# A nanobody against a bacterial PIN-family toxin

The target is a bacterial PIN-family protein, the putative toxin component of a toxin-antitoxin system. Its binding site is mostly helical, with adjoining loops, and mixes hydrophobic and charged side chains.

Target sequence: MRVVLDTNVIISALNFPGNERMVLELALRGRFELVLSWFILGEVAGVLTRKFGWDEERTNQAIGILENAATVIEPPRLEEEVIEGGHPDNRVLECAVVAKADYLVTGDRRHLLPIGEHEGVSVLNAPRFLSALHERS

Starting nanobody: QLQLVESGGGLVQPGGSLRLSCEASGFTFPPWLIYWYRQAPGKQRELVAFITGTGKTDYADSVKGRFTISRDNAKNTVYLQMNSLRPEDTAIYYCVTPAGEGSSGEYYWGKGTPVTVSS

Structure prediction before any mutation:
Amino acid sequence: MRVVLDTNVIISALNFPGNERMVLELALRGRFELVLSWFILGEVAGVLTRKFGWDEERTNQAIGILENAATVIEPPRLEEEVIEGGHPDNRVLECAVVAKADYLVTGDRRHLLPIGEHEGVSVLNAPRFLSALHERS
Amino acid sequence: QLQLVESGGGLVQPGGSLRLSCEASGFTFPPWLIYWYRQAPGKQRELVAFITGTGKTDYADSVKGRFTISRDNAKNTVYLQMNSLRPEDTAIYYCVTPAGEGSSGEYYWGKGTPVTVSS
Repeated sequence: MRVVLDTNVIISALNFPGNERMVLELALRGRFELVLSWFILGEVAGVLTRKFGWDEERTNQAIGILENAATVIEPPRLEEEVIEGGHPDNRVLECAVVAKADYLVTGDRRHLLPIGEHEGVSVLNAPRFLSALHERS
Repeated sequence: QLQLVESGGGLVQPGGSLRLSCEASGFTFPPWLIYWYRQAPGKQRELVAFITGTGKTDYADSVKGRFTISRDNAKNTVYLQMNSLRPEDTAIYYCVTPAGEGSSGEYYWGKGTPVTVSS
């Protein structure tokens, strides 16, 4: 089972207790194959340093843990959209499609969650993903 | 304001060398991920190389062995050393980084530095 976590799920997991942290902890324990892109890792680093005030050492340590725990794929081509419709939030879904992920875990109620499913990728929030993972184990 | 500024482009003969610089300003720390892209006249932009905050590098097959990407975090600068230049390396070279705005999918692009390889 291959799962992509969007940037904000990772950010929430790293800074706050809750369902997102539980999802990340399960990924780090190998309960599913975590898939990320270099783009997602770059976004996480940017948000941690600029919005959460993390210093470089702490940020690099966290990204290193994610990089070691995940299958990291090449980023989508910058000038080509994989998903018709072109919304910037689709770049995380493009990563999931290119990775042939089973799930994309996100909290984006406006753009990503309404998709539901696209090209074999199920788009779920953290609570629903945890329920789905429990049923399959 | 977050900005990427490329420099070091110019006119060079085949077989020559150039070193491009990408200086990041407005960032508290160096951008974790920097790409170099290039666009030749009439062609699509293509990835040349990238470097991560943990020092991983990768290159397009067309430049592997000739180009070297490196970073100096103290100067908040990424470099592209281009050796054994060929006419087909003629392009505008851009440095690019994810914007760091969450799931937005936006990138910061530099304005580009032109490189011309001609006798």

Numbering runs sequentially along each chain, without an antibody scheme. The nanobody's CDR1 and CDR2 loops gather around target Trp38, while CDR3 runs past target Phe39 and Glu43. All structures and outcomes here are model predictions, so experiments might show something different. Each candidate is built on and compared with the reference, the best design so far. Residues belong to the binder unless identified as the target's.

## Contacts across the three loops

The first candidate, S103M/S104R, changes two CDR3 serines: Ser103 hydrogen-bonds to target Asp6, and Ser104 grazes target Glu43, Pro88 and Asp89. It ranks about the same and is set aside. Arg104 forms salt bridges with target Glu43 and Asp89, but Met103 finds no steady partner and framework contacts with target Leu78 disappear, so gains and losses may cancel.

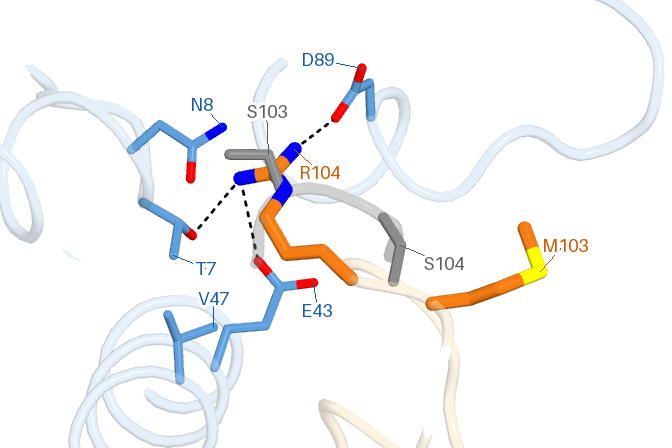
S103M/S104R near target Thr7, Glu43 and Asp89, with the old binder overlaid on the new pose, old side chains gray, new ones orange and target residues blue. In every panel, a dashed line is a polar contact in that particular model; a bond that most other predictions lack is treated as absent in the text.

K56R replaces a CDR2 lysine lying against target Trp38. Predicted affinity is essentially unchanged, and lysine stays. Arginine makes the same contact, suggesting that either long side chain can cover the ring.

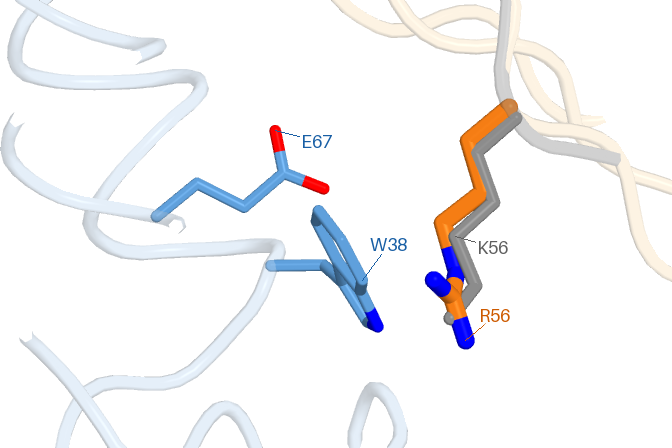
K56R beside target Trp38 and Glu67.

In F29S/E106D, CDR1's Phe29 starts against target Thr49 and Glu56, and CDR3's Glu106 against target Pro88. The pair is predicted to bind more tightly and becomes the reference. Ser29 only brushes target Thr49, Asp106 keeps the proline contact, and Thr54 now meets target Asn60. Removing a bulky ring from a polar surface may let the loops settle, though neither substitution is tested alone.

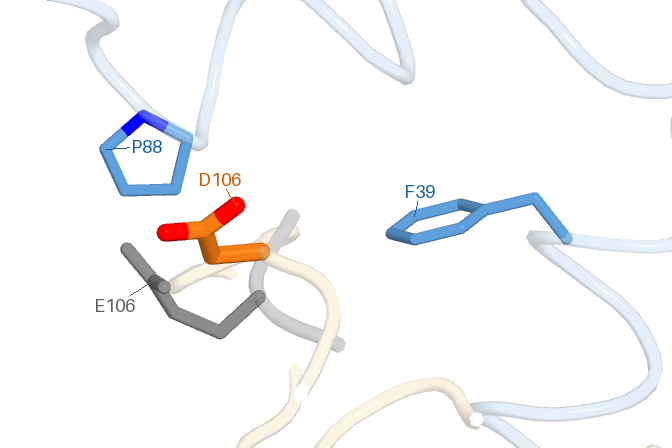
E106D with target Phe39 and Pro88.

## Around target Trp38 and Phe39

W32F alters a CDR1 tryptophan that contacts target Trp38, Leu41, Gly42, Ala45 and Ile63 and hydrogen-bonds to target Asn60. The ranking hardly moves, so Trp32 remains. Phe32 touches target Ala45, Asn60 and Ile63 without the hydrogen bond, which suggests that a smaller aromatic ring suffices.

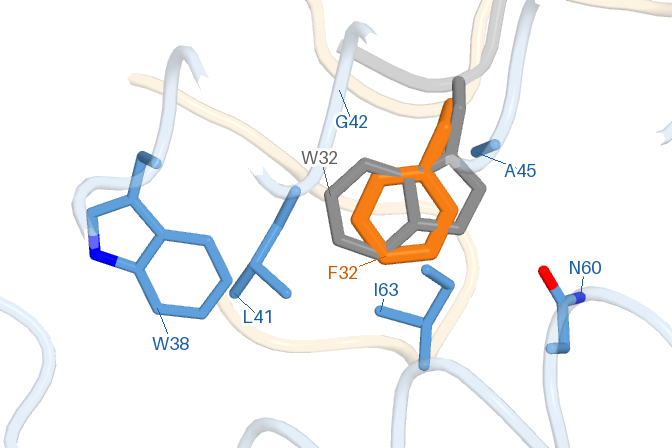
W32F among target Trp38, Leu41, Ala45, Asn60 and Ile63.

L33N/Y107V changes CDR1's Leu33, which rests on target Trp38, and CDR3's Tyr107, which lies against target Phe39 and Leu78. This candidate ranks far worse, and its placement is too uncertain to read contacts from. Weakening two hydrophobic contacts at once is a plausible cause, but their shares cannot be separated.

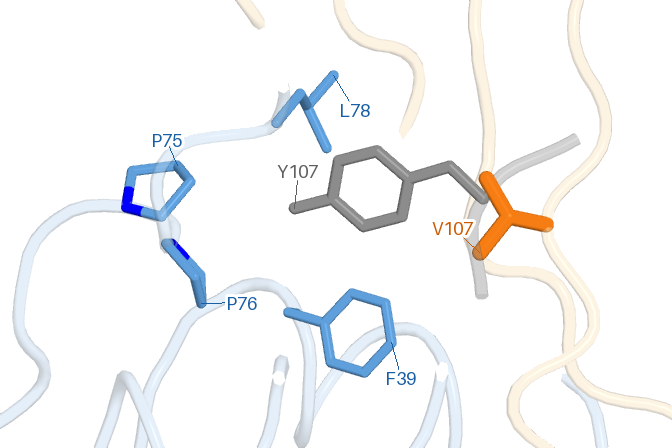
Y107V overlaid on the reference pose, near target Phe39 and Leu78.

G105A/Y107I replaces the same tyrosine along with Gly105, whose backbone hydrogen-bonds to target Glu43. Predicted affinity is lower. Ala105 has no lasting contact, and Ile107 keeps target Phe39 but loses Leu78. Reduced backbone freedom or a poorly fitting β-branched side chain could be responsible.

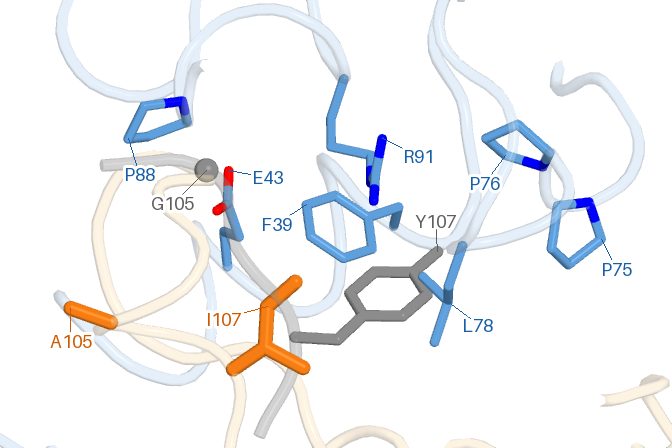
G105A/Y107I with target Phe39, Glu43, Leu78 and Arg91.

## The flanks of the helical face

G53L adds a side chain in CDR2, where Gly53 lightly touches target Asn60. The candidate is expected to be a weaker binder. Leu53 meets target Glu56, a poor partner for a hydrocarbon, and Trp32 loses target Leu41, so the bulk may disturb neighbouring packing.

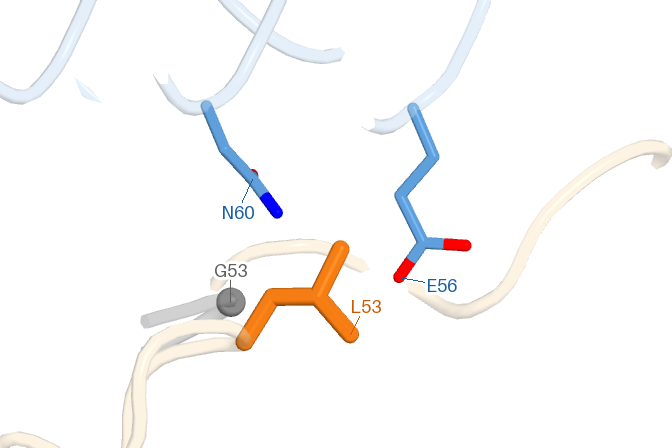
G53L beside target Glu56 and Asn60.

S29F/G100A restores phenylalanine where Ser29 skims target Thr49 and replaces CDR3's Gly100, whose backbone bonds to target Arg50. Together they are predicted to destabilize the complex. Phe29 contacts target Thr49, Asp55 and Glu56, while Ala100 loses the bond and merely grazes target Glu43. This fits a preference for serine at 29, glycine at 100, or both.

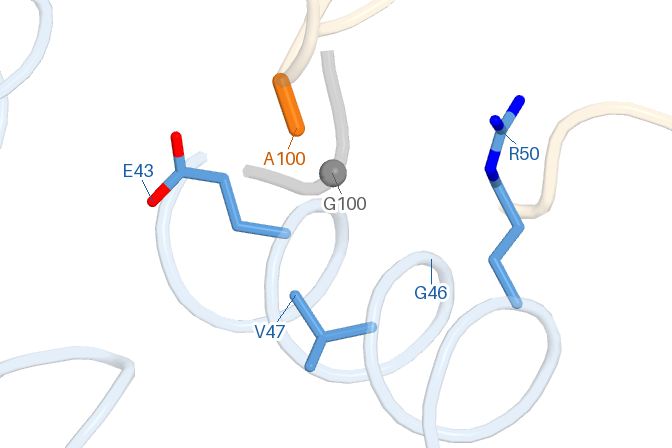
G100A near target Glu43, Gly46, Val47 and Arg50.

D58N/Y107L changes CDR2's Asp58, which has no steady partner, and Tyr107, on target Phe39 and Leu78. It ranks level with the reference and is not kept. Asn58 brushes target Glu74, while Leu107 holds both of tyrosine's contacts and adds target Arg91. Position 107 apparently does not require a ring.

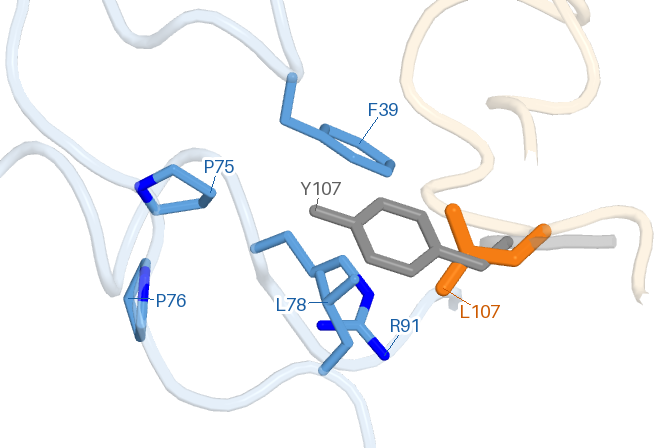
Y107L with target Phe39, Leu78 and Arg91.

W32L/A99Q replaces Trp32, set between target Trp38 and Ile63, and CDR3's Ala99, just within reach of target Arg50. Predicted affinity is much lower, and no reliable binding geometry emerges. Since phenylalanine is tolerated at 32, losing aromatic character may matter, but glutamine could equally crowd CDR3.

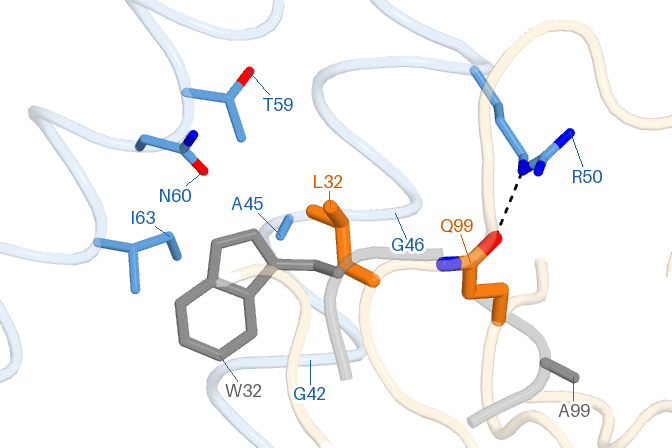
W32L/A99Q near target Ala45, Arg50, Asn60 and Ile63.

Y107E puts an acid in place of the tyrosine on target Phe39 and Leu78. It is predicted to stabilize the complex and is carried forward. Glu107 still lies against target Phe39 and forms salt bridges with target Arg77 and Arg91. Matching this positive charge probably outweighs the loss of the leucine contact and of Gly100's bond to target Arg50.

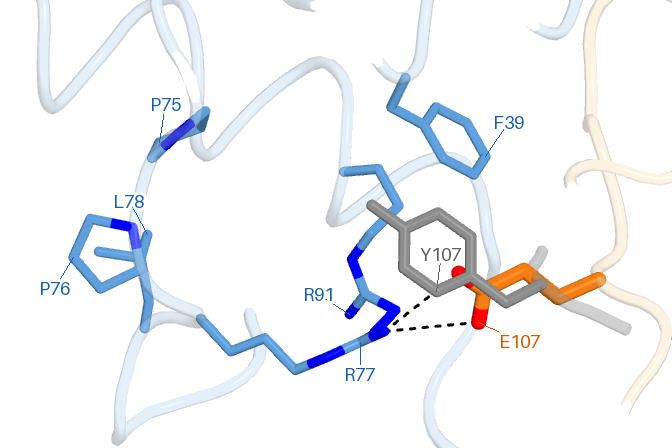
Y107E among target Phe39, Arg77, Leu78 and Arg91.

## CDR2 and its partners

G53L/G102E replaces two lightly engaged glycines: Gly53 by target Asn60, and CDR3's Gly102 by target Thr7, Asn8, Glu43 and Val47. With predicted affinity about the same, the reference stands. Leu53 again meets target Glu56, and Glu102 skims target Asn8 and Lys51. These contacts do not explain why the earlier cost of G53L is absent.

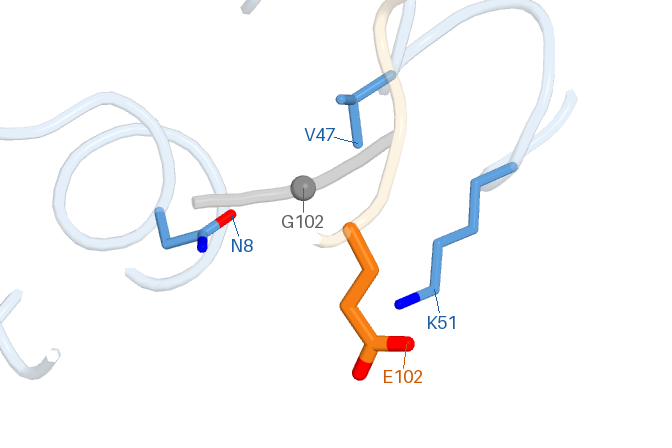
G102E near target Asn8, Val47 and Lys51.

F50Y/S104V alters CDR2's Phe50, against target Trp38 and Glu74, and Ser104, loosely near target Glu43, Pro88 and Asp89. The pair is predicted to bind more weakly. Tyr50 adds a hydrogen bond to target Trp38, but Val104 disengages, Trp32 loses target Gly42 and Thr54 loses target Asn60. The new bond seems insufficient to offset those losses.

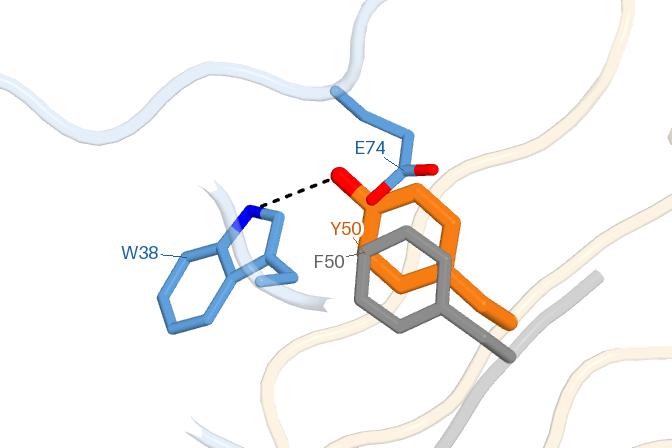
F50Y with target Trp38 and Glu74.

T54L/D106A changes CDR2's Thr54, on target Asn60, and Asp106, on target Pro88. This candidate ranks better and becomes the reference. Leu54 reaches both target Asn60 and Ile63, Ala106 grazes target Phe39 and Glu43, and the Ala99 and Gly100 backbones gain bonds to that glutamate. Added hydrophobic packing may help, as may removing a negative charge near an acidic surface.

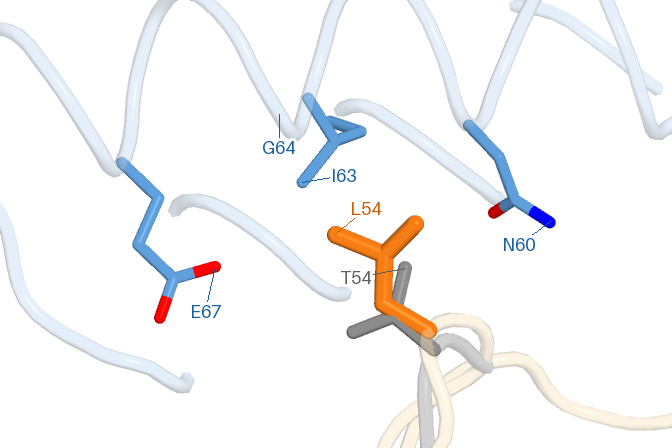
T54L beside target Asn60, Ile63, Gly64 and Glu67.

## CDR3 around target Glu43

In A99N/S104H, the original Ala99 bonds through its backbone to target Glu43 and Arg50, while Ser104 now bonds to the backbones of target Asp89, Arg91 and Val92. The candidate ranks worse. Both new residues make only glancing contacts, and positions 100 to 102 lose backbone bonds, suggesting that larger side chains unseat the loop.

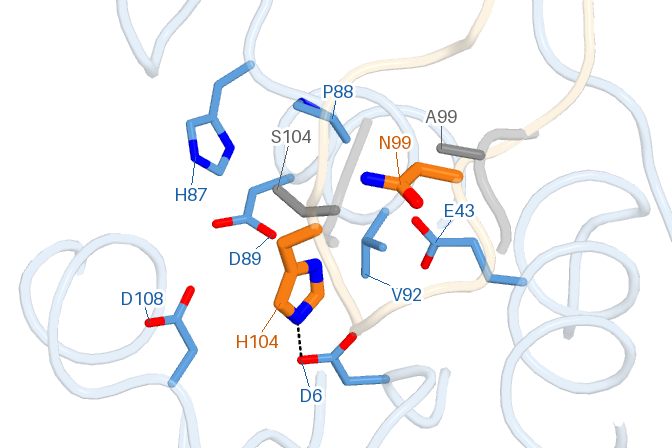
A99N/S104H near target Glu43, Pro88, Asp89 and Val92.

E101L/S104G replaces that same serine and Glu101, whose backbone bonds to target Glu43 and Lys51. A weaker binder is expected. Leu101 keeps only the lysine bond, Gly104 loses the serine's bonds, and Gly102 and Ser103 no longer bond to target Glu43. The loop may become too loose, though either substitution could be the cause.

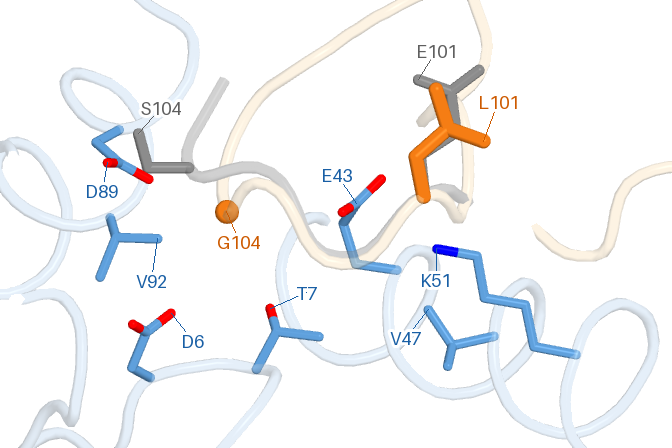
E101L/S104G with target Glu43, Lys51, Asp89 and Val92.

A99V alone enlarges the alanine whose backbone holds target Glu43 and Arg50. Predicted affinity is lower. Val99 retains only the arginine bond, while Gly100 loses its bond to target Glu43 and Gly102 its bond to target Asn8. As may also happen with glutamine and asparagine, extra bulk appears to shift the loop.

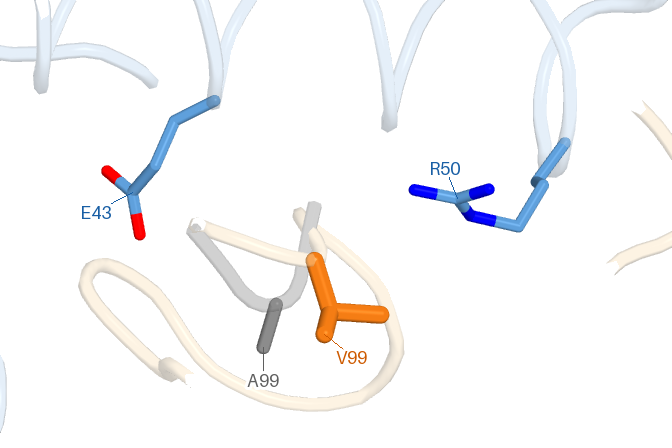
A99V beside target Glu43 and Arg50.

## The interface as a whole

The best design carries F29S/T54L/E106A/Y107E relative to the start. It ranks far better than the starting nanobody, and its interface is predicted with confidence.

Final sequence: QLQLVESGGGLVQPGGSLRLSCEASGFTSPPWLIYWYRQAPGKQRELVAFITGLGKTDYADSVKGRFTISRDNAKNTVYLQMNSLRPEDTAIYYCVTPAGEGSSGAEYWGKGTPVTVSS

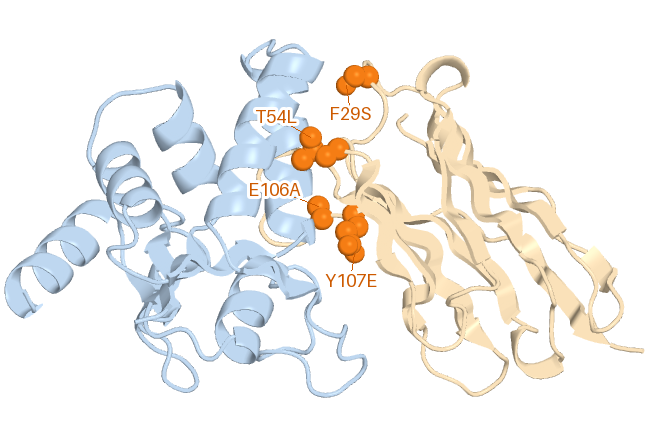
The final complex, with the target pale blue, the binder pale orange and side chains that differ from the start as orange spheres.

The predictions favor hydrophobic cover over target Trp38 and Ile63, supplied by an aromatic residue at 32 together with Leu33, Phe50 and Leu54, and bordered by Thr52 and a lysine or arginine at 56. At 107 they favor glutamate, the only improvement isolated to one substitution, which in the final model rests on target Phe39 and pairs with target Arg77.

In CDR3, they favor Pro98 against target Phe39, followed by mostly small residues whose backbone bonds to target Glu43, with Ser104 holding the target backbone around Asp89 to Val92. The clearest thing to avoid is bulk at 99. Leucine at 53 gives mixed results, and paired substitutions argue more tentatively against phenylalanine at 29, losing the ring at 32, a polar residue at 33, β-branching at 107, and replacing Gly100, Ser104 or Gly105.